Side-chain substitutions in a minibinder against a PRC-barrel protein

The target was a PRC-barrel domain-containing protein from Methanosarcina sp., possibly just one domain of the full protein.

Target sequence: MSKEFARNLFNKQVMATDGTEIGTLSNIVVEIKGGSIIDMLVAPNPNFDTSKYRKANNFILIPFDSVSAIKDYIIIDKMKARA

Starting binder, 92 residues: DEIGFNFPEALKNFLGGDGNVQIVNRKNGHKTIDLHQLRKNPSEYIKDKKERKKIKKAFKKVRKLAKKKKIDEKELEKEAEKLRKLLEKALQ

Predicted structure:
């Protein structure tokens, strides 16, 4: 079940547990030694305040550890996601 | 962990769809490598010609498996892990 969701992960909407719509998943960062996901590169919605987040070019970096669920949306905990 | 997302799943999304993946070796600091760019221009990232050849073959194998209508998950995971190890060695 969860592995089949990974097939559709890219371009999924990213939302916080409090219902805030954050943006769209654009990329992921994988640590090659262990093969684990470290970060998500999220294209933020125009109205989303990105000031508290790590940034790379036009994306914000959200640690994968902040993900609480992956269903129709990727759900994250904002407190874990902030820099 | 049990969200079930790791390098084989990332490759399945990347090579079977429109996604992209960045890879990092933490021992090299914060350098990330765009997997799409590495596949397109491997000589920019990997100097050893024999390693580039092995990696090119491994990418082709994973891509072929990932694009099937019915994905053989076990075989894809096996080949994706081979690719991960090759990349780890080549990008040290």
């Amino acid at each position: 079940m969860s592995k089949e969701f990974a097939r559709n992960l890219f371009n999924k909407q990213v939302m916080a547990t409090d219902g805030t719509e954050i943006g769209t998943l654009s990329n992921i960062v994988v640590e090659i030694k262990g093969g684990s996901i470290i970060d998500m590169l999220v294209a933020p919605n125009p109205n989303f305040d990105t000031s508290k987040y790590r940034k790379a070019n036009n994306f914000i970096l959200i640690p994968f550890d902040s993900v609480s669920a992956i269903k129709d949306y990727i759900i994250i905990d904002k407190m874990k996601a902030r820099a | 962990d049990e969200i079930g997302f790791n390098f084989p799943e990332a490759l399945k999304n990347f090579l079977g769809g429109d996604g992209n993946v960045q890879i990092v070796n933490r021992k090299n600091g914060h350098k990330t490598i765009d997997l799409h760019q590495l596949r397109k221009n491997p000589s920019e990232y990997i100097k050893d010609k024999k390693e580039r050849k092995k990696i090119k073959k491994a990418f082709k194998k994973v891509r072929k498996l990932a694009k099937k209508k019915k994905i053989d998950e076990k075989e894809l995971e096996k080949e994706a892990e081979k690719l991960r190890k090759l990349l780890e060695k080549a990008l040290q």

The site centred on the target's strand from Leu25 to Glu31, the turn at Ile32 and Lys33, and the strand from Gly35 to Ile38. The target's N-terminal loop, including Arg7, Leu9 and Phe10, lay alongside, as did Phe64 and Ile70. All structures were computer models, and their effects on binding were predicted, not measured. Each variant was compared with the template, the best design up to that point.

Arginine in place of the binder's Val24, with aspartate in place of Arg84, likely weakened engagement with the target. Val24 had lain against the target's Val29 and Glu31, its backbone paired with Val30 and Ile32. Arg84, on the fourth helix, had hydrogen-bonded to the backbone of the target's Ile32 and Lys33. The variant could not be placed reliably, so neither substitution could be singled out.

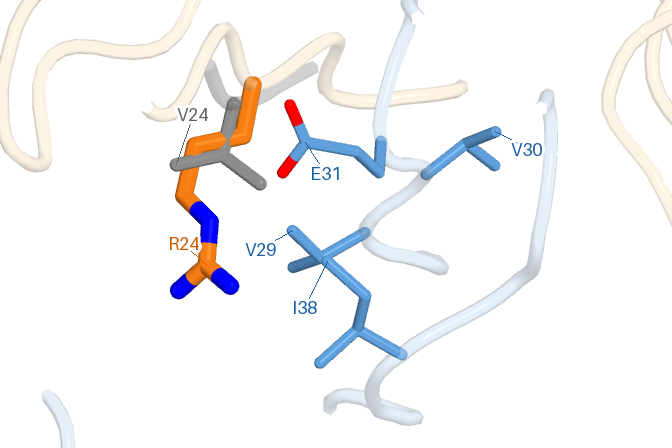
Arginine (orange) in place of Val24 (gray), with the target's Val29, Val30, Glu31 and Ile38 in blue. Each close-up shows one of several predicted models, with close polar atoms joined by dashes; the discussion ignores those that don't recur across predictions.

The predicted affinity with arginine in place of Phe5 and tyrosine in place of Arg26 roughly equalled the template's. Both were binder loop positions. Phe5 had rested on the target's Leu9, Ile37 and Phe64; arginine kept Phe64 and added a backbone hydrogen bond to Ile37. Tyr26 kept the target's Glu31 but left Ile38. Neither original side chain seemed essential.

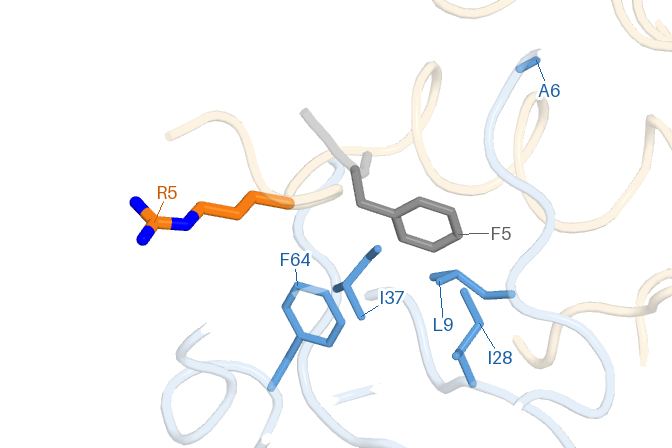
Arginine in place of Phe5, with the target's Leu9, Ile37 and Phe64.

With histidine in place of Asn20 and isoleucine in place of Val24, modelled binding was about as good as the template's. His20, just before the binder's strand, stayed against the target's Asn27 and gained a backbone bond to Ile28. Ile24 reproduced valine's contacts, as suits another beta-branched residue, while the binder's Val21 lost touch with the target's Val30.

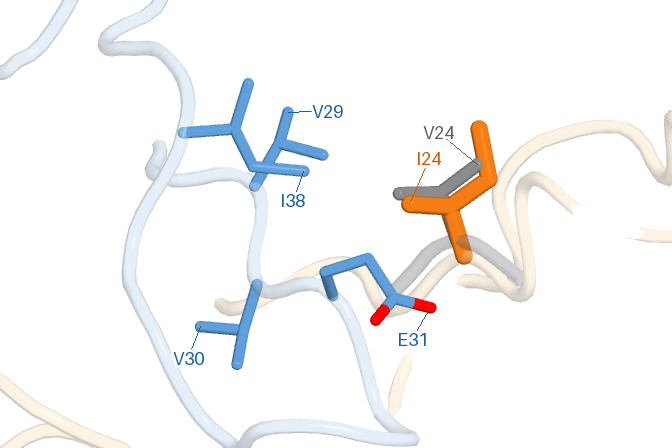
Isoleucine in place of Val24, with the target's Val29, Val30 and Glu31.

Engagement likely held steady with glutamate in place of Gln22 and isoleucine again in place of Val24. Glu22 exchanged contact with the target's Val29 for a hydrogen bond to Asn27. Both strand positions kept their backbone pairing, which probably mattered more than these side-chain differences.

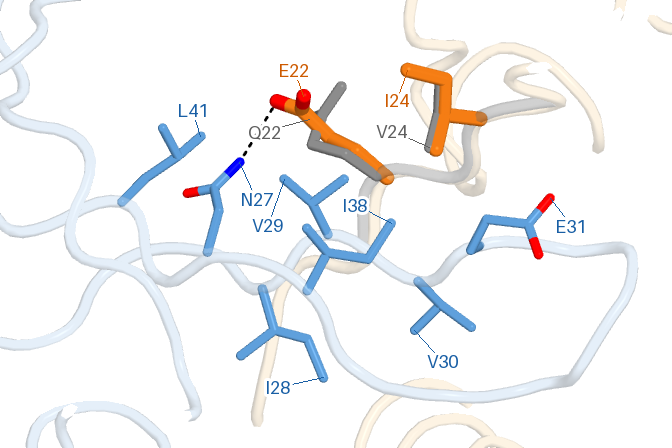
Glutamate in place of Gln22 and isoleucine in place of Val24, with the target's Asn27 through Glu31.

The computed affinity with leucine in place of Glu9 and methionine in place of Gly19 exceeded the template's. Glu9, on the first helix, had only grazed the target's Lys3, whereas leucine met its Arg7 and Leu9. Gly19, in a loop, had scarcely reached the target's Phe10; methionine settled among Leu9, Phe10, Leu25 and Ile28. Covering this hydrophobic patch plausibly explained the gain, though the binder also shifted. This variant became the template.

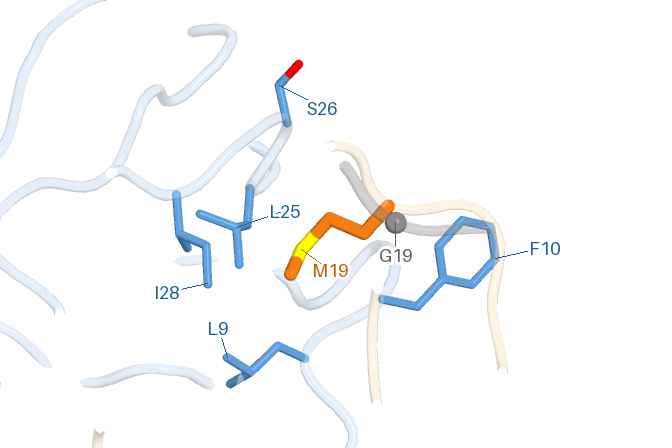
Methionine in place of Gly19, with the target's Leu9, Phe10, Leu25 and Ile28.

With lysine in place of Glu2 and tyrosine in place of Phe7, the target was predicted to be engaged less well. Lys2 formed a new salt bridge with the target's Asp65. But Phe7, on the first helix, had nestled against the target's Val30, Ile32 and Gly35, and in a shifted pose tyrosine reached only Gly34 and Gly35, losing the backbone bond to Gly35. Its hydroxyl may have suited that nonpolar spot poorly.

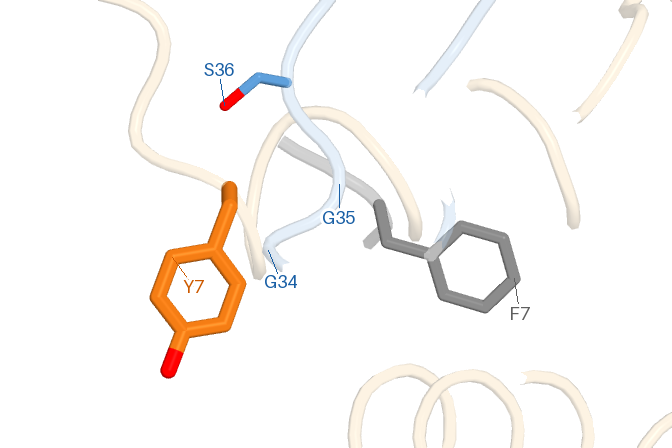
Tyrosine in place of Phe7 near the target's Gly34 and Gly35, with the old binder superposed on the new pose.

Methionine in place of Phe7, with leucine in place of Asn25, likely left engagement unchanged. Met7 lost the target's Ile32 but retained Val30, Gly35 and the backbone bond, suggesting that a flexible nonpolar chain could stand in for the ring. Binder position 25 remained at the fringe of the target's Glu31 and Ile32.

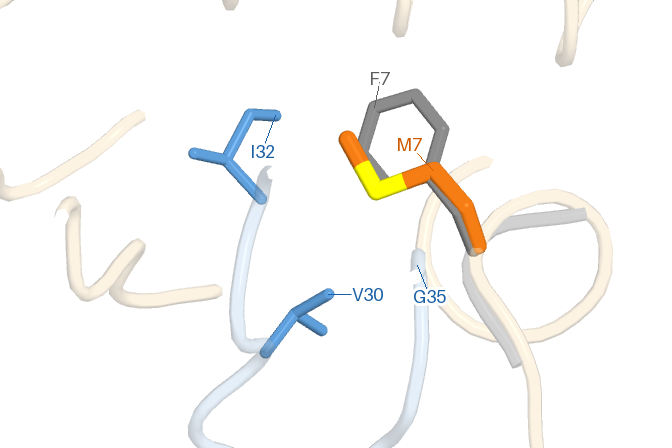
Methionine in place of Phe7, with the target's Val30, Ile32 and Gly35.

The expected affinity with histidine in place of Lys12 and methionine in place of Arg84 trailed the template's. Lys12, on the first helix, had made no lasting contact, and histidine reached the target's Phe5, Ala6 and Arg7. Methionine, however, has no side-chain donor to replace arginine's hydrogen bonds to the Ile32 and Lys33 backbone, and it merely brushed Gly35. That loss probably outweighed the new contacts.

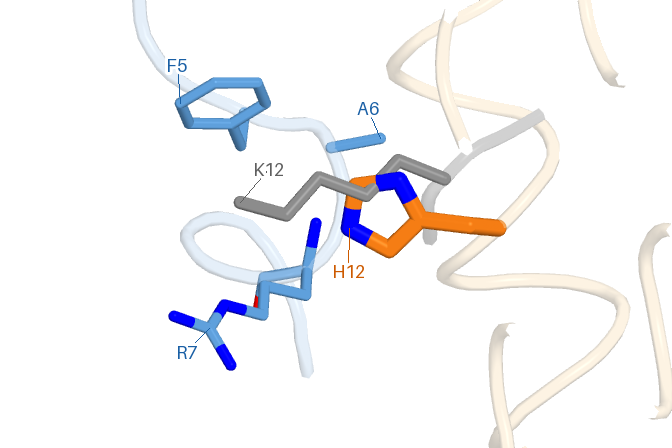
Histidine in place of Lys12, with the target's Phe5, Ala6 and Arg7.

With tyrosine in place of the binder's Leu9 and methionine in place of Ile23, modelled binding was worse than the template's. Tyr9 lay against the target's Phe5 and Ala6 instead of Arg7 and Leu9, and the binder's Phe7 lost the target's Ile32. Strand position 23 made only marginal contact either way. The contacts offered no clear cause.

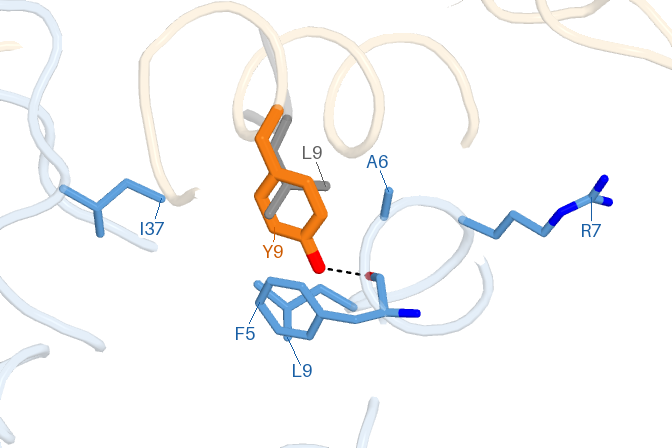
Tyrosine in place of the binder's Leu9, with the target's Phe5, Ala6, Arg7 and Leu9.

Engagement likely faded with glutamine in place of Leu9 and isoleucine in place of Asn13. In the template, Asn13 reached from the first helix to hydrogen-bond with the backbone of the target's Arg7, Leu9 and Phe10, which an isoleucine side chain cannot do. Neither new residue held a contact, the binder shifted, and its Met19 lost the target's Leu9. The missing hydrogen bonds were a plausible cause.

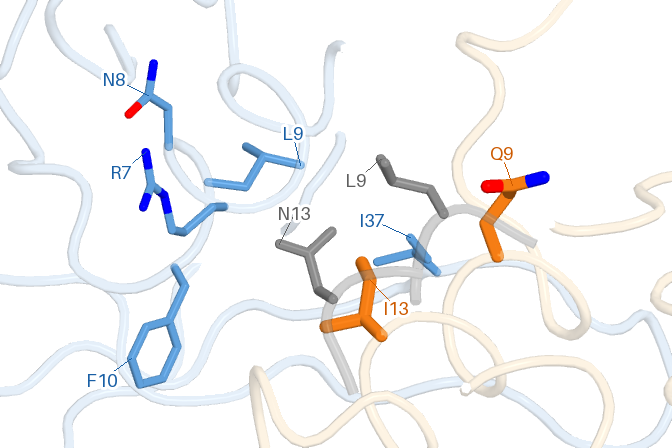
Isoleucine in place of Asn13 and glutamine in place of Leu9, with the target's Arg7 through Phe10.

The predicted affinity with tyrosine in place of Asn13 and valine in place of Asn20 fell short of the template's. Tyr13 leaned on the target's Ala6 and Arg7 without restoring asparagine's hydrogen bonds, and the binder's Leu9 lost its partners. Val20 made closer contact with the target's Asn27. Again, that target loop seemed to prefer a small amide able to bond to its backbone.

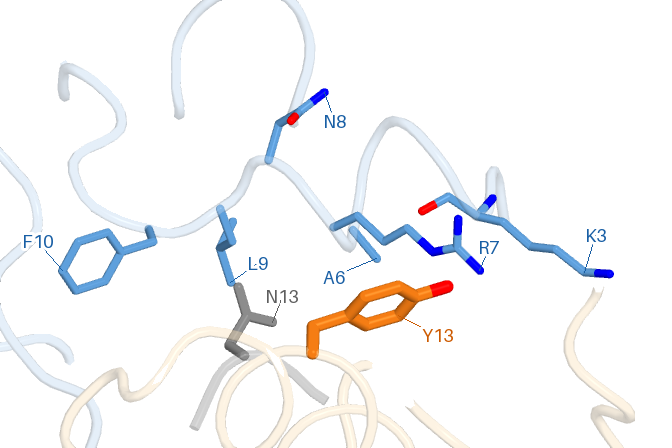
Tyrosine in place of Asn13, with the target's Ala6 through Phe10.

With glutamate in place of Leu9 and leucine in place of Val24, computed binding matched the template's. The restored Glu9 only skimmed the target's Arg7, and Leu24 kept the backbone pairing and Glu31 while leaving Val29. Since the binder's Leu9 could be given up here, Met19 probably supplied much of their earlier joint gain.

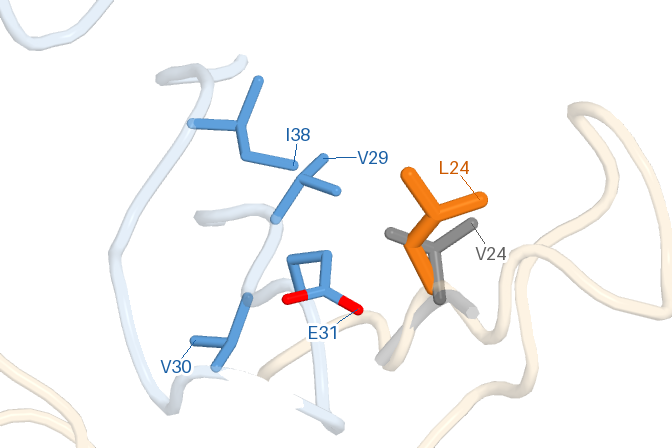
Leucine in place of Val24, with the target's Val29, Val30 and Glu31.

Histidine in place of Phe5, with glycine in place of Arg84, likely weakened engagement severely. No dependable arrangement of the complex emerged. The binder's Phe5 had contacted the target's Arg7, Phe64 and Ile70, but arginine had earlier been tolerated there. Suspicion fell more on Gly84, which removed the side chain holding the target's turn and could also have loosened the helix.

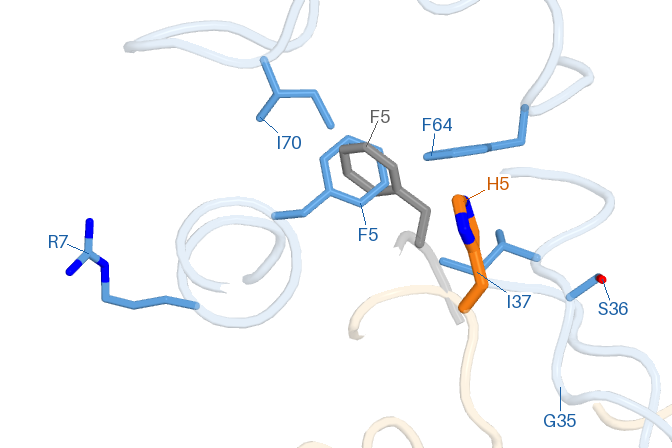
Histidine in place of the binder's Phe5, with the target's Arg7, Ile37, Phe64 and Ile70.

The modelled affinity with histidine in place of Leu9 and lysine in place of Arg84 lay far below the template's. This complex was also too uncertain for contacts to be read. Lysine preserved the charge but lacked the flat guanidinium group that can donate to neighbouring carbonyls at once. Charge alone may therefore have been insufficient, although His9 could have shared the blame.

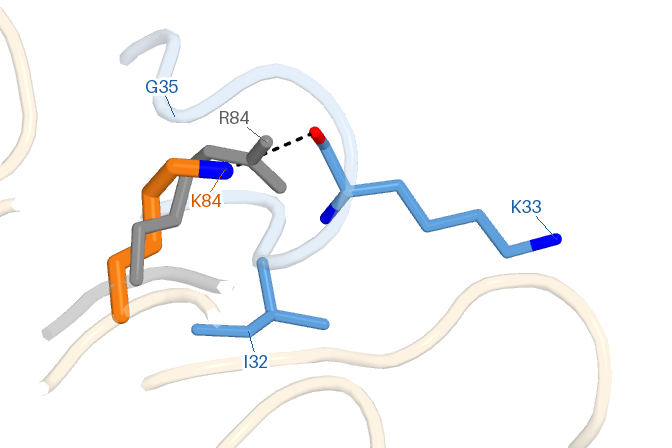
Lysine in place of Arg84, with the target's Ile32, Lys33 and Gly35.

With lysine in place of Phe5 and tyrosine in place of Gln22, the target was predicted to be engaged about equally well. Lys5 gave up the target's Phe64 and Ile70 and the bond to Ile37, retaining only glancing contacts. Tyr22 kept the strand pairing and lay across the target's Asn27 and Val29. Either tyrosine compensated or the binder's Phe5 had contributed little.

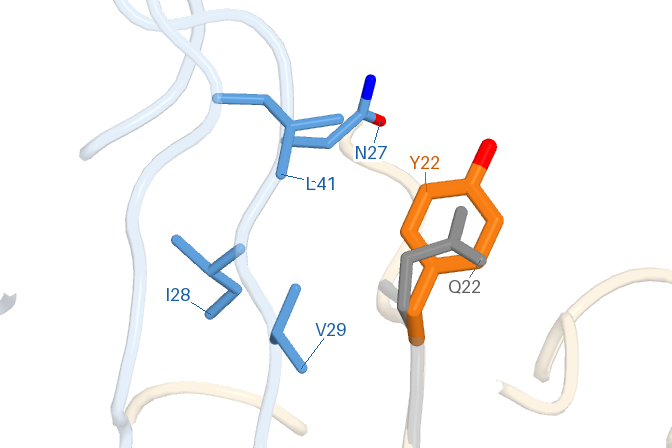
Tyrosine in place of Gln22, with the target's Asn27, Ile28 and Val29.

Engagement likely strengthened with leucine in place of Lys12 and threonine in place of Val24. Leu12 met the target's Arg7, where lysine had found no stable partner, and removed a positive charge near that arginine. Thr24 left the target's Val29 but kept the backbone pairing and Glu31, offering a strand-friendly, more polar neighbour for the acid. Either could have helped, and both passed into the new template.

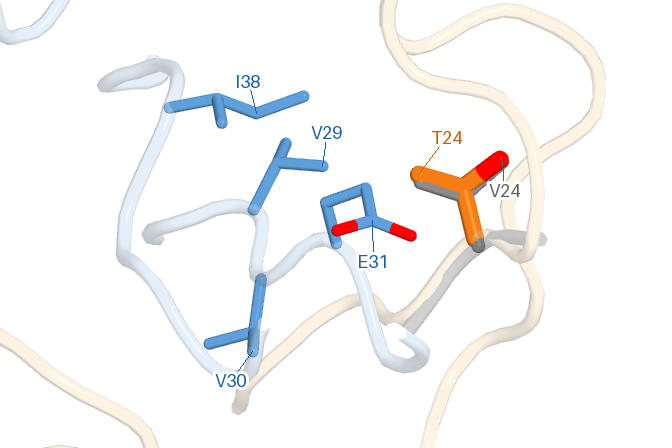
Threonine in place of Val24, with the target's Val29, Val30 and Glu31.

The expected affinity with phenylalanine in place of Leu9 and histidine in place of Arg26 was level with the template's. Phe9 kept the target's Leu9 and exchanged Arg7 for Ala6 and Ile37, showing that a ring could be accommodated. The binder's Met19 traded the target's Phe10 for Leu25 and Asn27, while His26 stayed as peripheral as arginine had been.

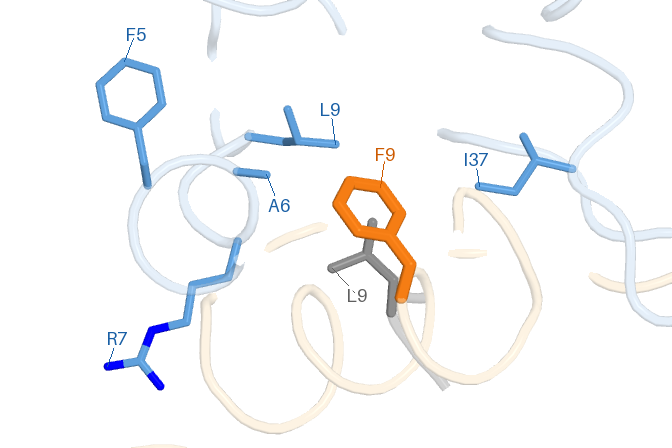
Phenylalanine in place of the binder's Leu9, with the target's Ala6, Arg7, Leu9 and Ile37.

With asparagine in place of Phe5 and glutamine in place of Asn6, modelled binding stayed on a par with the template's. Asn5 withdrew from the target's Ile37, Phe64 and Ile70. Gln6, longer than the loosely engaged asparagine it replaced, reached Ser36, Ile37 and Phe64 and hydrogen-bonded to the Ile37 backbone. One binder loop residue apparently took over its neighbour's job.

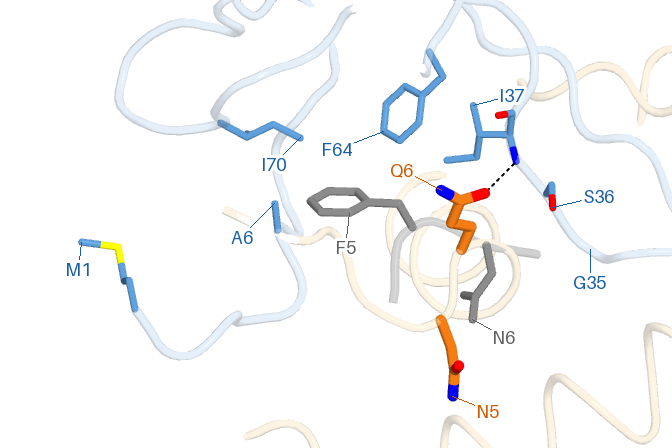
Glutamine in place of Asn6 and asparagine in place of Phe5, with the target's Ser36, Ile37, Phe64 and Ile70.

Serine in place of Asp1, with proline in place of Asn20, likely strengthened engagement greatly. Binder position 1 had no persistent contact before or after. Asn20 had hovered near the target's Asn27 and Ile28, whereas proline sat against Phe10. The binder's Asn13 also exchanged its bond to the target's Arg7 backbone for bonds to Ala6 and Asn8. Proline rings pack well against aromatics and restrain loops, making Pro20 the likelier contributor, though it was not tested alone. Both substitutions were kept.

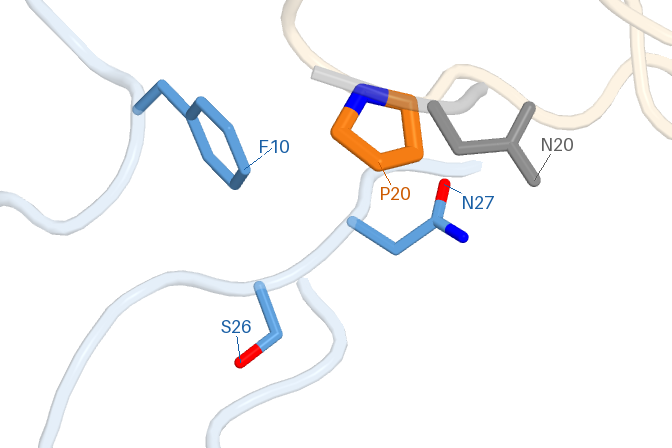
Proline in place of Asn20, with the target's Phe10, Ser26 and Asn27.

That variant was the best overall, with a confidently modelled interface and predicted binding far better than at the start. It carried Ser1, Leu9, Leu12, Met19, Pro20 and Thr24.

Final binder: SEIGFNFPLALLNFLGGDMPVQITNRKNGHKTIDLHQLRKNPSEYIKDKKERKKIKKAFKKVRKLAKKKKIDEKELEKEAEKLRKLLEKALQ

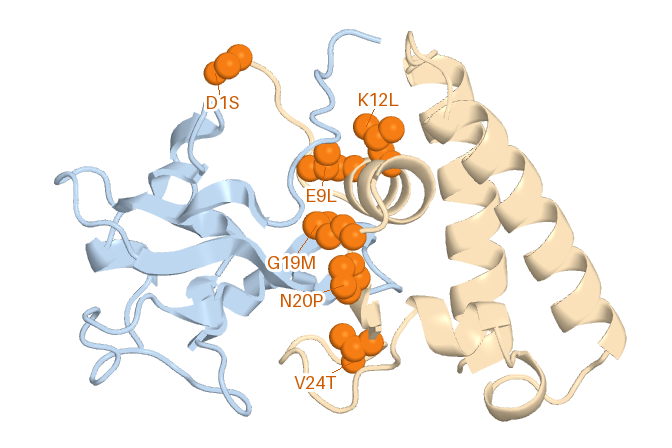
The whole final complex, with the target pale blue, the binder pale orange and the side chains that differ from the start as orange spheres.

The predictions favored a binder strand paired through its backbone with the target's Ile28, Val30 and Ile32. On it, position 22 accepted varied side chains, and position 24 suited threonine or an aliphatic residue. They also favored nonpolar cover for the target's Leu9, Phe10 and Ile28, supplied by methionine at binder position 19 and proline at 20, with leucine at 12 against the target's Arg7. Binder position 7 did best with phenylalanine or methionine against the target's Val30 and Gly35. Leucine served at binder position 9, though phenylalanine and glutamate were tolerated, and positions 5 and 26 were permissive.

The side chains that seemed most worth preserving both bonded to target backbone: the binder's Asn13 at the N-terminal loop and Arg84 at the Ile32 and Lys33 turn. Every variant that replaced either was predicted to bind worse, even with lysine at 84. Tyrosine at binder position 7, arginine at 24, and tyrosine, glutamine or histidine at 9 also appeared only in poorer variants. All these substitutions came in pairs, so the case for avoiding any one of them remained an inference.